Reading the interface of a minibinder against a ParB/Sulfiredoxin domain

The target, a ParB/Sulfiredoxin domain-containing protein from Streptosporangiaceae: MNRGGGWVNADATAALGGQDHARAAEVEWFQMLAWRWNVSQAKQITAGRTPNGVITTAEWRGMLRMVVIDEIHAESVDLSEPLIAVPVPSGGPLIIDGWHRLHKALSSETETLRAHLLSVDEELTCRMFGGEKGHGWR

The starting design, a 70-residue minibinder: DSSILEKIFELIIKIMREMGGDHEKAKEEAEKAANEFLKKNGYDDYEIYVYWKPQKNNIYSLVLELRKKQ

Modelled complex:
């Protein structure tokens, strides 16, 4: 439900209202809460790299409640394709690409998935908005 | 110190991860708790709106808008 009609978050408005819909639709992004990342850029940064991290799938069961996924699509994904995750202040990574793979892995009781864990600098580079500059999730 | 939004983010995540029930009930409780946190911390002129937003990969993720009251 749209509350108040004219309600605007300055950070979210800059990301949502400052560009043409066509340009926004062409860039792959992921948003959780008040933070949004450029996934297209993260994929460019990680292209050709060997995954540098491992996600323990059971630890992420709770975080799946932050997304709603297409379960039919999730059955067709390739678990060998590494996830992409960014650092967060509370310690563990946050997945910004690969939620369908996580869902499939949990459904098939796969214990771990390989991931590209972005550095703090890489996360900041990919961040479209959220938090104060230099603070990120920390 | 963490920003107010970072603290609210951690609160919402904790509620969504730990609370039983369906996604919508957990979201409603998280939104309520986030707004109570704002009030307790002196941000009475702000309101938080939490909703499911479609992403490009046929995923909805939980997003937050912080709005200042007029």
């Amino acid at each position: 439900m749209n509350r108040g009609g004219g309600w605007v978050n300055a950070d979210a408005t800059a990301a949502l209202g400052g560009q043409d819909h066509a340009r926004a639709a062409e860039v792959e992004w992921f948003q959780m809460l008040a933070w949004r990342w450029n996934v297209s850029q993260a994929k460019q940064i990680t292209a050709g790299r060997t995954p540098n991290g491992v996600i323990t799938t059971a630890e992420w069961r709770g975080m799946l409640r932050m997304v709603v996924i297409d379960e039919i699509h999730a059955e067709s994904v390739d678990l060998s394709e590494p996830l992409i995750a960014v650092p967060v202040p509370s310690g563990g990574p946050l997945i910004i690409d690969g939620w369908h793979r996580l869902h499939k892995a949990l459904s098939s009781e796969t214990e771990t998935l390989r991931a590209h864990l972005l550095s703090v600098d890489e996360e900041l580079t990919c961040r479209m908005f959220g938090g104060e500059k230099g603070h990120g999730w920390r | 110190d963490s920003s107010i939004l970072e603290k609210i983010f951690e609160l919402i995540i904790k509620i969504m991860r730990e609370m039983g029930g369906d996604h919508e009930k957990a979201k409603e409780e998280a939104e309520k708790a986030a707004n109570e946190f704002l009030k307790k911390n002196g941000y009475d002129d702000y309101e938080i709106y939490v909703y499911w937003k479609p992403q490009k990969n046929n995923i909805y993720s939980l997003v937050l808008e912080l709005r200042k009251k007029q």

The site includes a target strand running from W29 to W37 and a helix and loop spanning G62 to D70. The binder's second strand forms backbone hydrogen bonds with target L33, M66 and V68, while its first helix lies against target L33, W35, M63 and M66. Nothing here comes from a binding measurement: every structure and effect is a prediction. Each variant is built on the current lead, initially the starting design, and compared with it.

What does S61→D + R67→S do? Both sit on the binder's second strand, where S61 contacts target F30 and hydrogen-bonds to the backbone of Q31, and R67 has no lasting contact. Predicted affinity decreases sharply, and no reliable bound structure emerges. A charged aspartate may be hard to accommodate against the target strand, though neither mutation is tested alone.

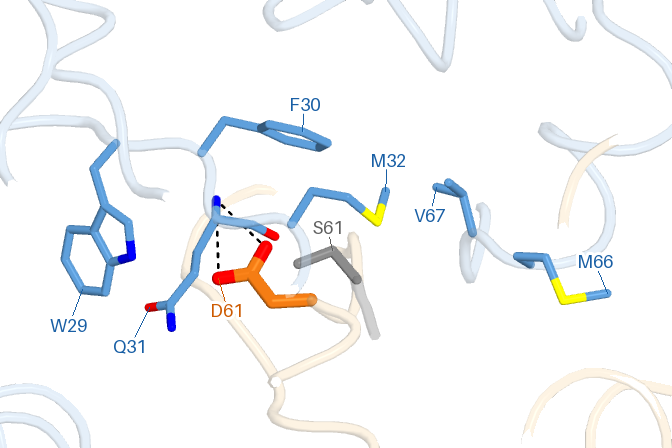
S61→D near target F30, Q31 and M32, with the old side chain gray, the new one orange and target residues blue. In every panel, a dashed line is a polar contact in that particular model; a bond that most other predictions lack is treated as absent in the text.

How does K53→Y + L66→K fare? Binder K53, on the first strand, rests on target W29 near the like-charged R36; L66, on the second, makes no consistent contact. There is a large decrease in predicted affinity, and the complex cannot be modelled with confidence. Either tyrosine's bulk or a charge replacing leucine could be responsible.

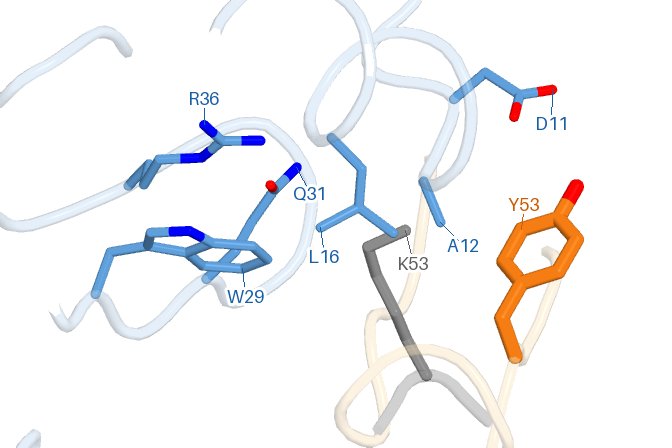
K53→Y near target W29, Q31 and R36.

What about E6→W + K53→L? Binder E6, in the first helix, touches target W35, and K53 lies by target W29 and R36. Predicted affinity increases, making this the current lead. W6 meets target W35 and P89, L53 meets W29 and Q31, and binder H23 gains hydrogen bonds to the backbone of target L64 and V67. Added nonpolar contact and relief of repulsion from R36 are both plausible causes.

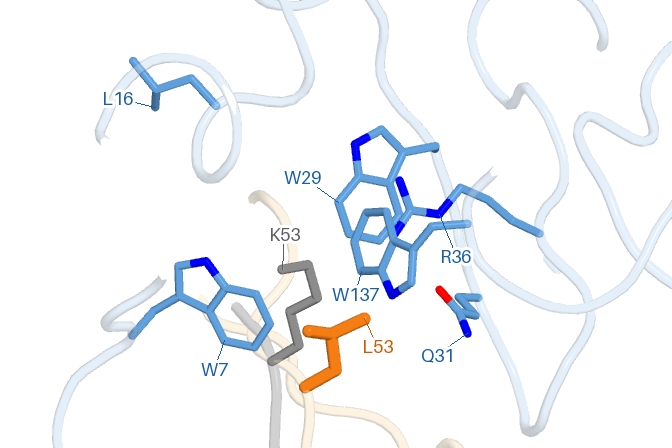
K53→L near target W29, Q31 and R36.

What follows from L53→M? The binder's leucine lies against target W29 and Q31. Predicted affinity increases again, and methionine is carried forward. M53 keeps only the W29 contact, so the contacts offer no clear explanation; perhaps a flexible, unbranched chain fits the indole ring more comfortably.

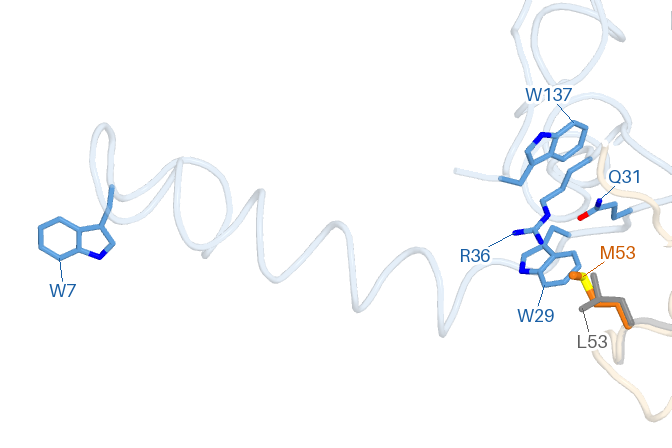
L53→M beside target W29, Q31 and R36.

How does the design respond to H23→N? In the binder's second helix, H23 hydrogen-bonds to the backbone of target L64 and V67 and touches R65 and V68. This mutation decreases predicted affinity. The binder shifts, and N23 hydrogen-bonds to target R65 instead. The smaller asparagine apparently cannot reproduce the ring's combination of packing and backbone bonding.

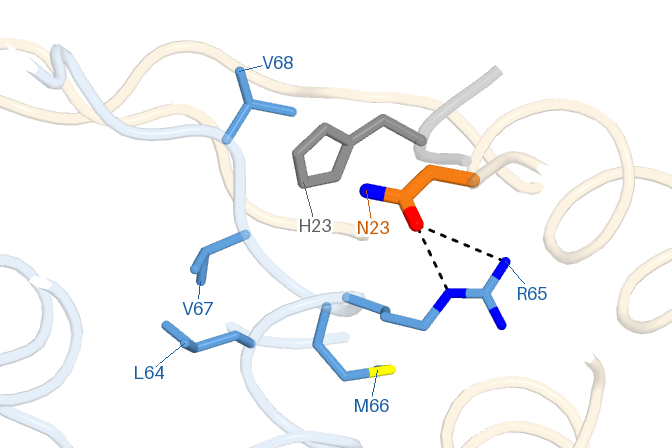
H23→N beside target L64, R65, V67 and V68.

What does L66→V change? In the current lead, binder L66 lies against target W137 and also bonds to it through its backbone. Predicted affinity decreases steeply. V66 has no stable target contact, the binder moves, and its F9 loses target V88 and L94. Valine may be too short to hold W137 or to support the binder's own fold. This casts some suspicion on the earlier L66→K.

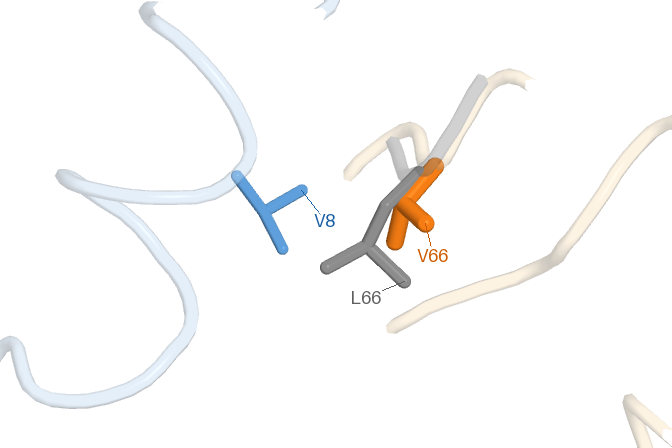
L66→V with target V8, the old binder laid onto the new pose.

What is the effect of I12→M + A26→G? Binder I12, in the first helix, contacts target L33 and M66, while A26, in the second, touches target R65. The variant shows a large decrease in predicted affinity. In a shifted arrangement, M12 keeps only L33, G26 loses R65, and binder E29 loses its salt bridge to R65. Glycine could loosen the helix and methionine could disturb the packing, but their shares are unknown.

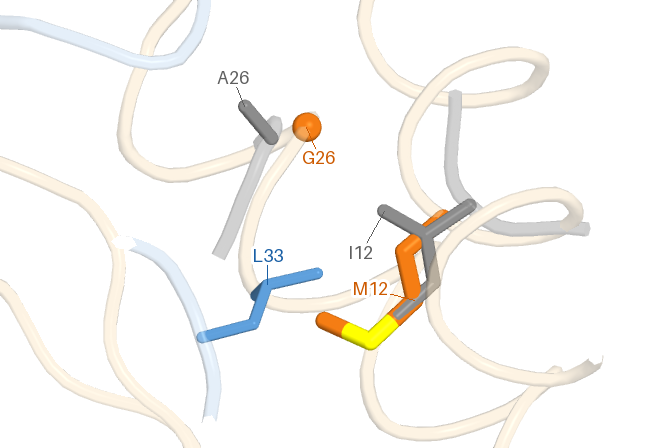
I12→M + A26→G with target L33, the old binder laid onto the new pose.

Where does W6→E + M19→F take the design? Binder W6 covers target W35, V88 and P89, and M19, in the loop between the helices, bonds to target R65 through its backbone. Predicted affinity increases, and this becomes the current lead. E6 touches target W35 and G131, F19 lies against R65, and binder M16 gains a backbone bond with target M63. An aromatic ring suits arginine's flat, charged group, which may help, although F19 is not tested alone. Tryptophan at position 6 is evidently dispensable here.

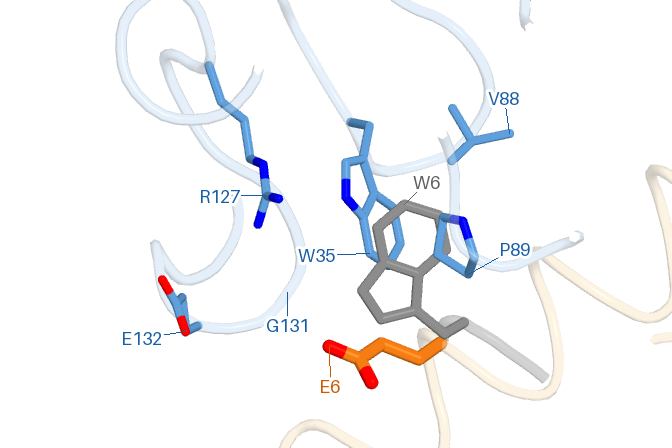
W6→E near target W35, V88, P89 and G131.

What happens with Q55→D? On the binder's first strand, Q55 contacts target W29 and F30 and hydrogen-bonds to the backbone of Q31. Predicted affinity is essentially unchanged, so Q55 stays. The shorter D55 retains only W29, suggesting that the other interactions contribute little overall.

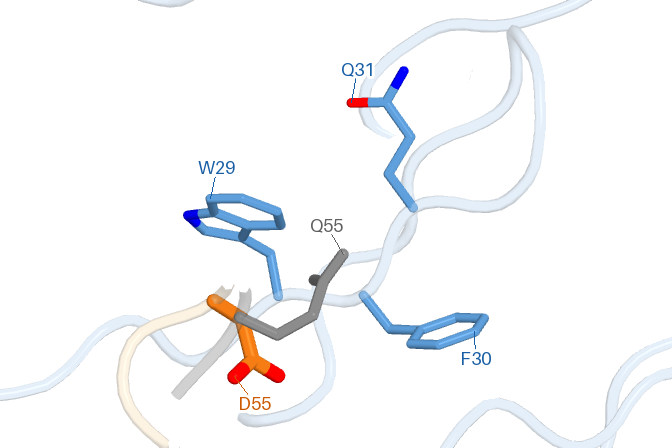
Q55→D beside target W29, F30 and Q31.

How does N58→H compare? Binder N58, in the turn between the strands, only grazes target V68, I69 and D70. Predicted affinity holds steady, and the mutation is not kept. H58 reaches target W7, D70 and H73, with backbone bonds to D70 and H100. A richer set of contacts need not improve a design, perhaps because ordering a turn and displacing water carry costs.

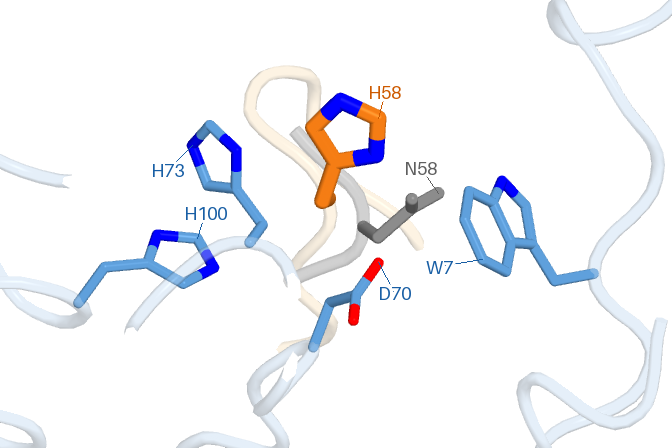
N58→H among target W7, D70, H73 and H100.

What comes of I13→L? In the binder's first helix, I13 meets target M63, M66 and S90. Predicted affinity barely moves, and isoleucine remains. L13 loses S90 but keeps both methionines, so nonpolar bulk probably matters more here than exact branching.

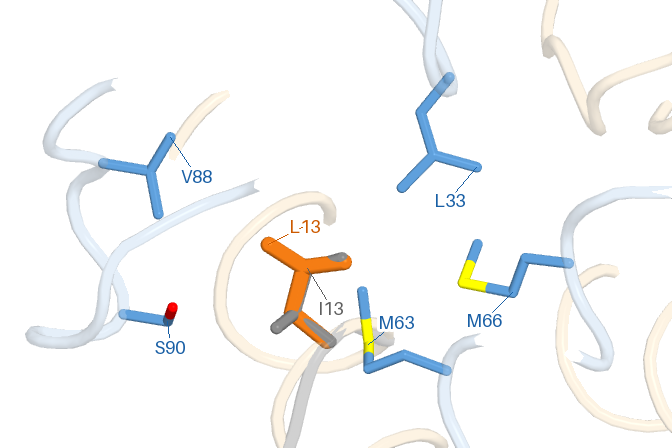
I13→L near target M63, M66 and S90.

What does H23→N + Y60→K bring? Binder H23 bonds to the backbone of target L64 and V67; Y60, on the second strand, touches target V68 and pairs with its backbone. Predicted affinity decreases greatly. K60 preserves both interactions, whereas N23 trades histidine's bonds for one to target R65. Given its earlier result, H23→N is the likelier cause.

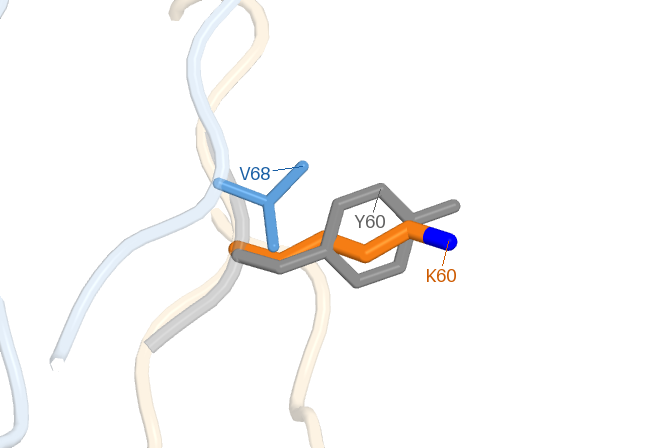
Y60→K beside target V68.

What does H23→N do alone in the current lead? The histidine still bonds to target L64 and V67 and rests on R65 and V68. Again the decrease in predicted affinity is large. N23 engages only R65, while binder F19 stops packing against that arginine and M16 loses its bond with target M63. This mutation suffices for a large loss, probably by rearranging the whole patch.

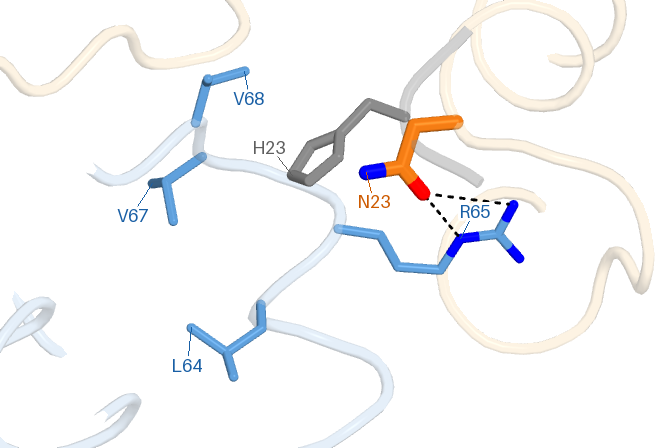
H23→N near target L64, R65, V67 and V68.

And E10→V + Y60→K? Binder E10, in the first helix, touches target S90, and Y60 pairs with target V68. Predicted affinity stays about level, and neither mutation is adopted. V10 adds target P89, while K60 maintains the V68 contacts. Backbone pairing needs no particular side chain, which may explain the tolerance at position 60.

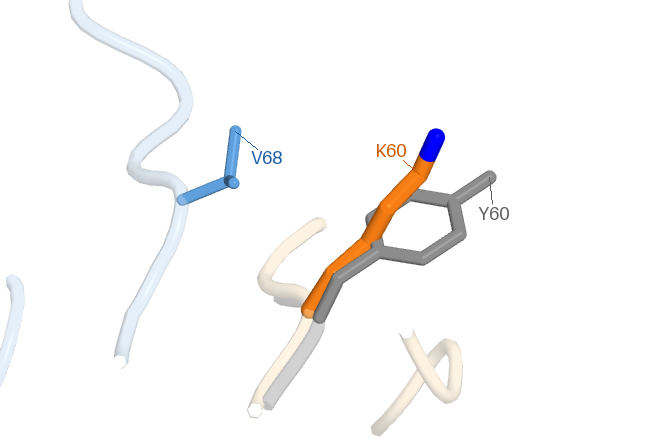
Y60→K next to target V68.

What difference does N57→S make? Binder N57, in the turn, brushes target E28 and H100. There is no appreciable change in predicted affinity, and the current lead stands. S57 only skims H100, consistent with a peripheral position that accepts either small polar residue.

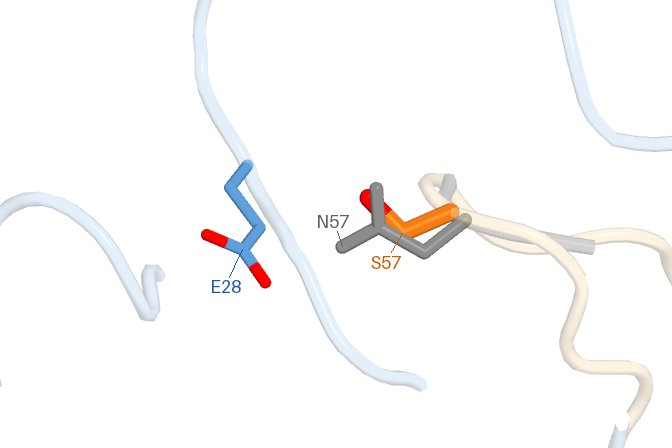
N57→S near target E28.

How does R17→Q play out? Late in the binder's first helix, R17 lies on target M63 and hydrogen-bonds to the backbone of P93. A large decrease in predicted affinity follows. Q17 touches target G62 instead, and farther along the helix, binder E6 loses target W35 and F9 loses V88. Arginine's reach to the P93 backbone may help seat the entire helix.

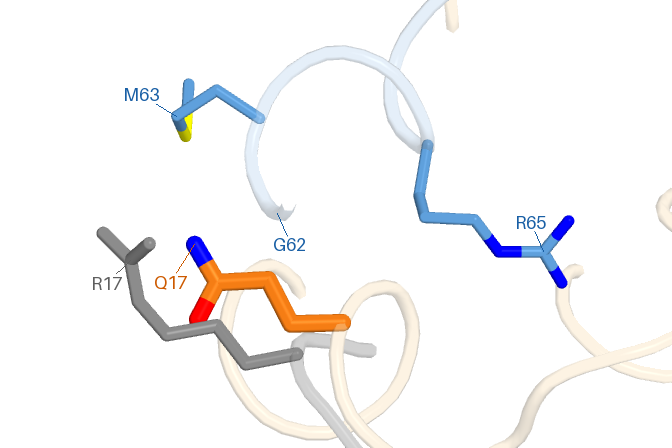
R17→Q with target G62, M63 and R65, the old binder laid onto the new pose.

What results from N57→S + Y60→K? Binder N57 lightly touches target E28 and H100, and Y60 both contacts and pairs with target V68. Predicted affinity is much the same, so the current lead is retained. S57 gains a backbone bond to H100, and K60 keeps its backbone pairing without packing on V68. The tyrosine ring again appears optional.

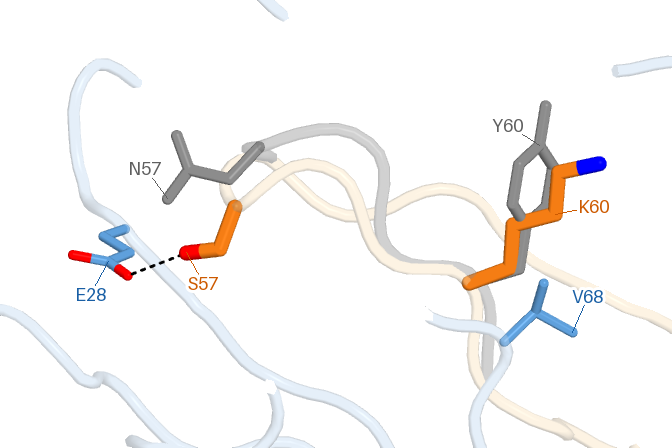
N57→S + Y60→K near target E28 and V68.

What happens on making F9→E? From the binder's first helix, F9 nestles among target L33, W35, V88 and P89. Predicted affinity decreases. E9 keeps L33 and hydrogen-bonds to target W35 and the backbone of A34, but loses V88 and P89. The new bonds probably fail to repay the cost of putting a charge in a nonpolar pocket.

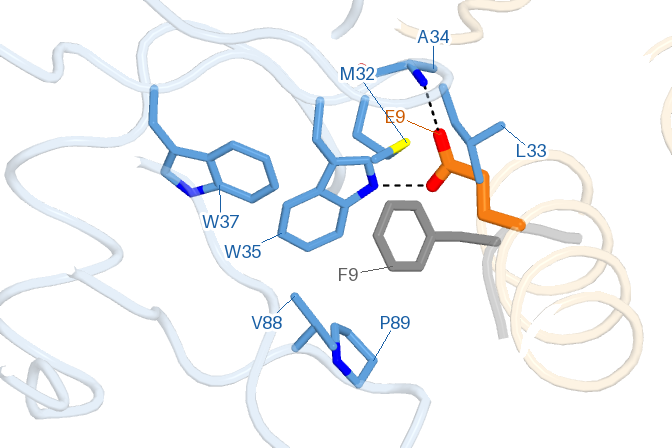
F9→E among target L33, A34, W35, V88 and P89.

How does F9→K + W52→L turn out? Binder F9 fills that pocket, and W52, on the first strand, covers target M66, V67 and V68. Predicted affinity decreases severely, with no dependable bound arrangement. A charge at position 9 is suspect, as with glutamate, but shrinking W52 could also weaken the interface or the fold.

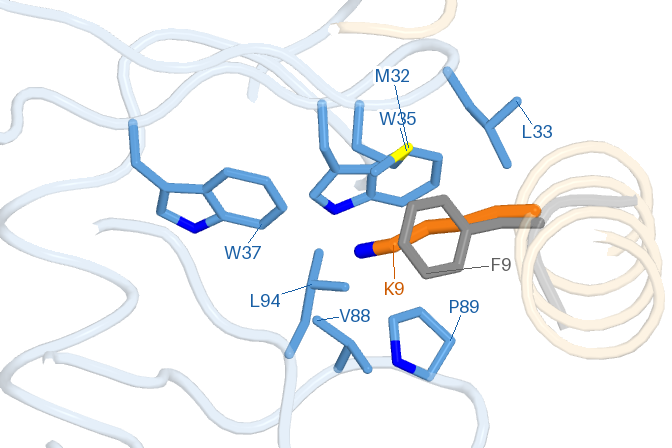
F9→K near target L33, W35, V88 and P89, the variant laid onto the earlier design's pose.

The best design overall comes from W6→E + M19→F. It differs from the start only by M19→F + K53→M, yet its predicted affinity is far higher and its interface is modelled confidently.

Its sequence: DSSILEKIFELIIKIMREFGGDHEKAKEEAEKAANEFLKKNGYDDYEIYVYWMPQKNNIYSLVLELRKKQ

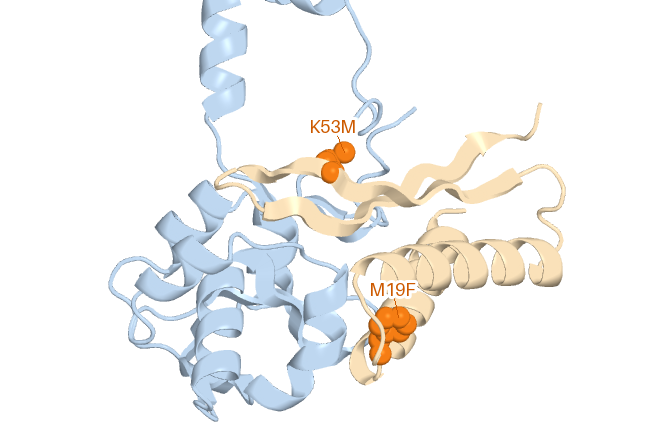
The whole final complex, with the target pale blue, the binder pale orange and side chains that differ from the start as orange spheres.

For this target, the predictions favor a binder strand paired with the backbone of target L33, M66 and V68, supported by nonpolar side chains. Binder position 9 suits an aromatic ring against target L33, W35, V88 and P89, and position 13 takes isoleucine or leucine against the target's methionines. Leucine is preferred at binder position 66, by target W137, and methionine at 53, by target W29. The favored polar anchors are binder H23, bonded to the backbone of target L64 and V67, and R17, reaching that of P93. Binder F19 against target R65 is promising, and I12, A26, W52 and S61 are prudent to keep, though all were changed only in combinations.

Binder positions 10, 55, 57, 58 and 60 appear tolerant of the substitutions tried, with no predicted gain. The predictions argue against a charge at position 9, shorter side chains at 17, 23 or 66, and judging a mutation merely by the contacts it adds.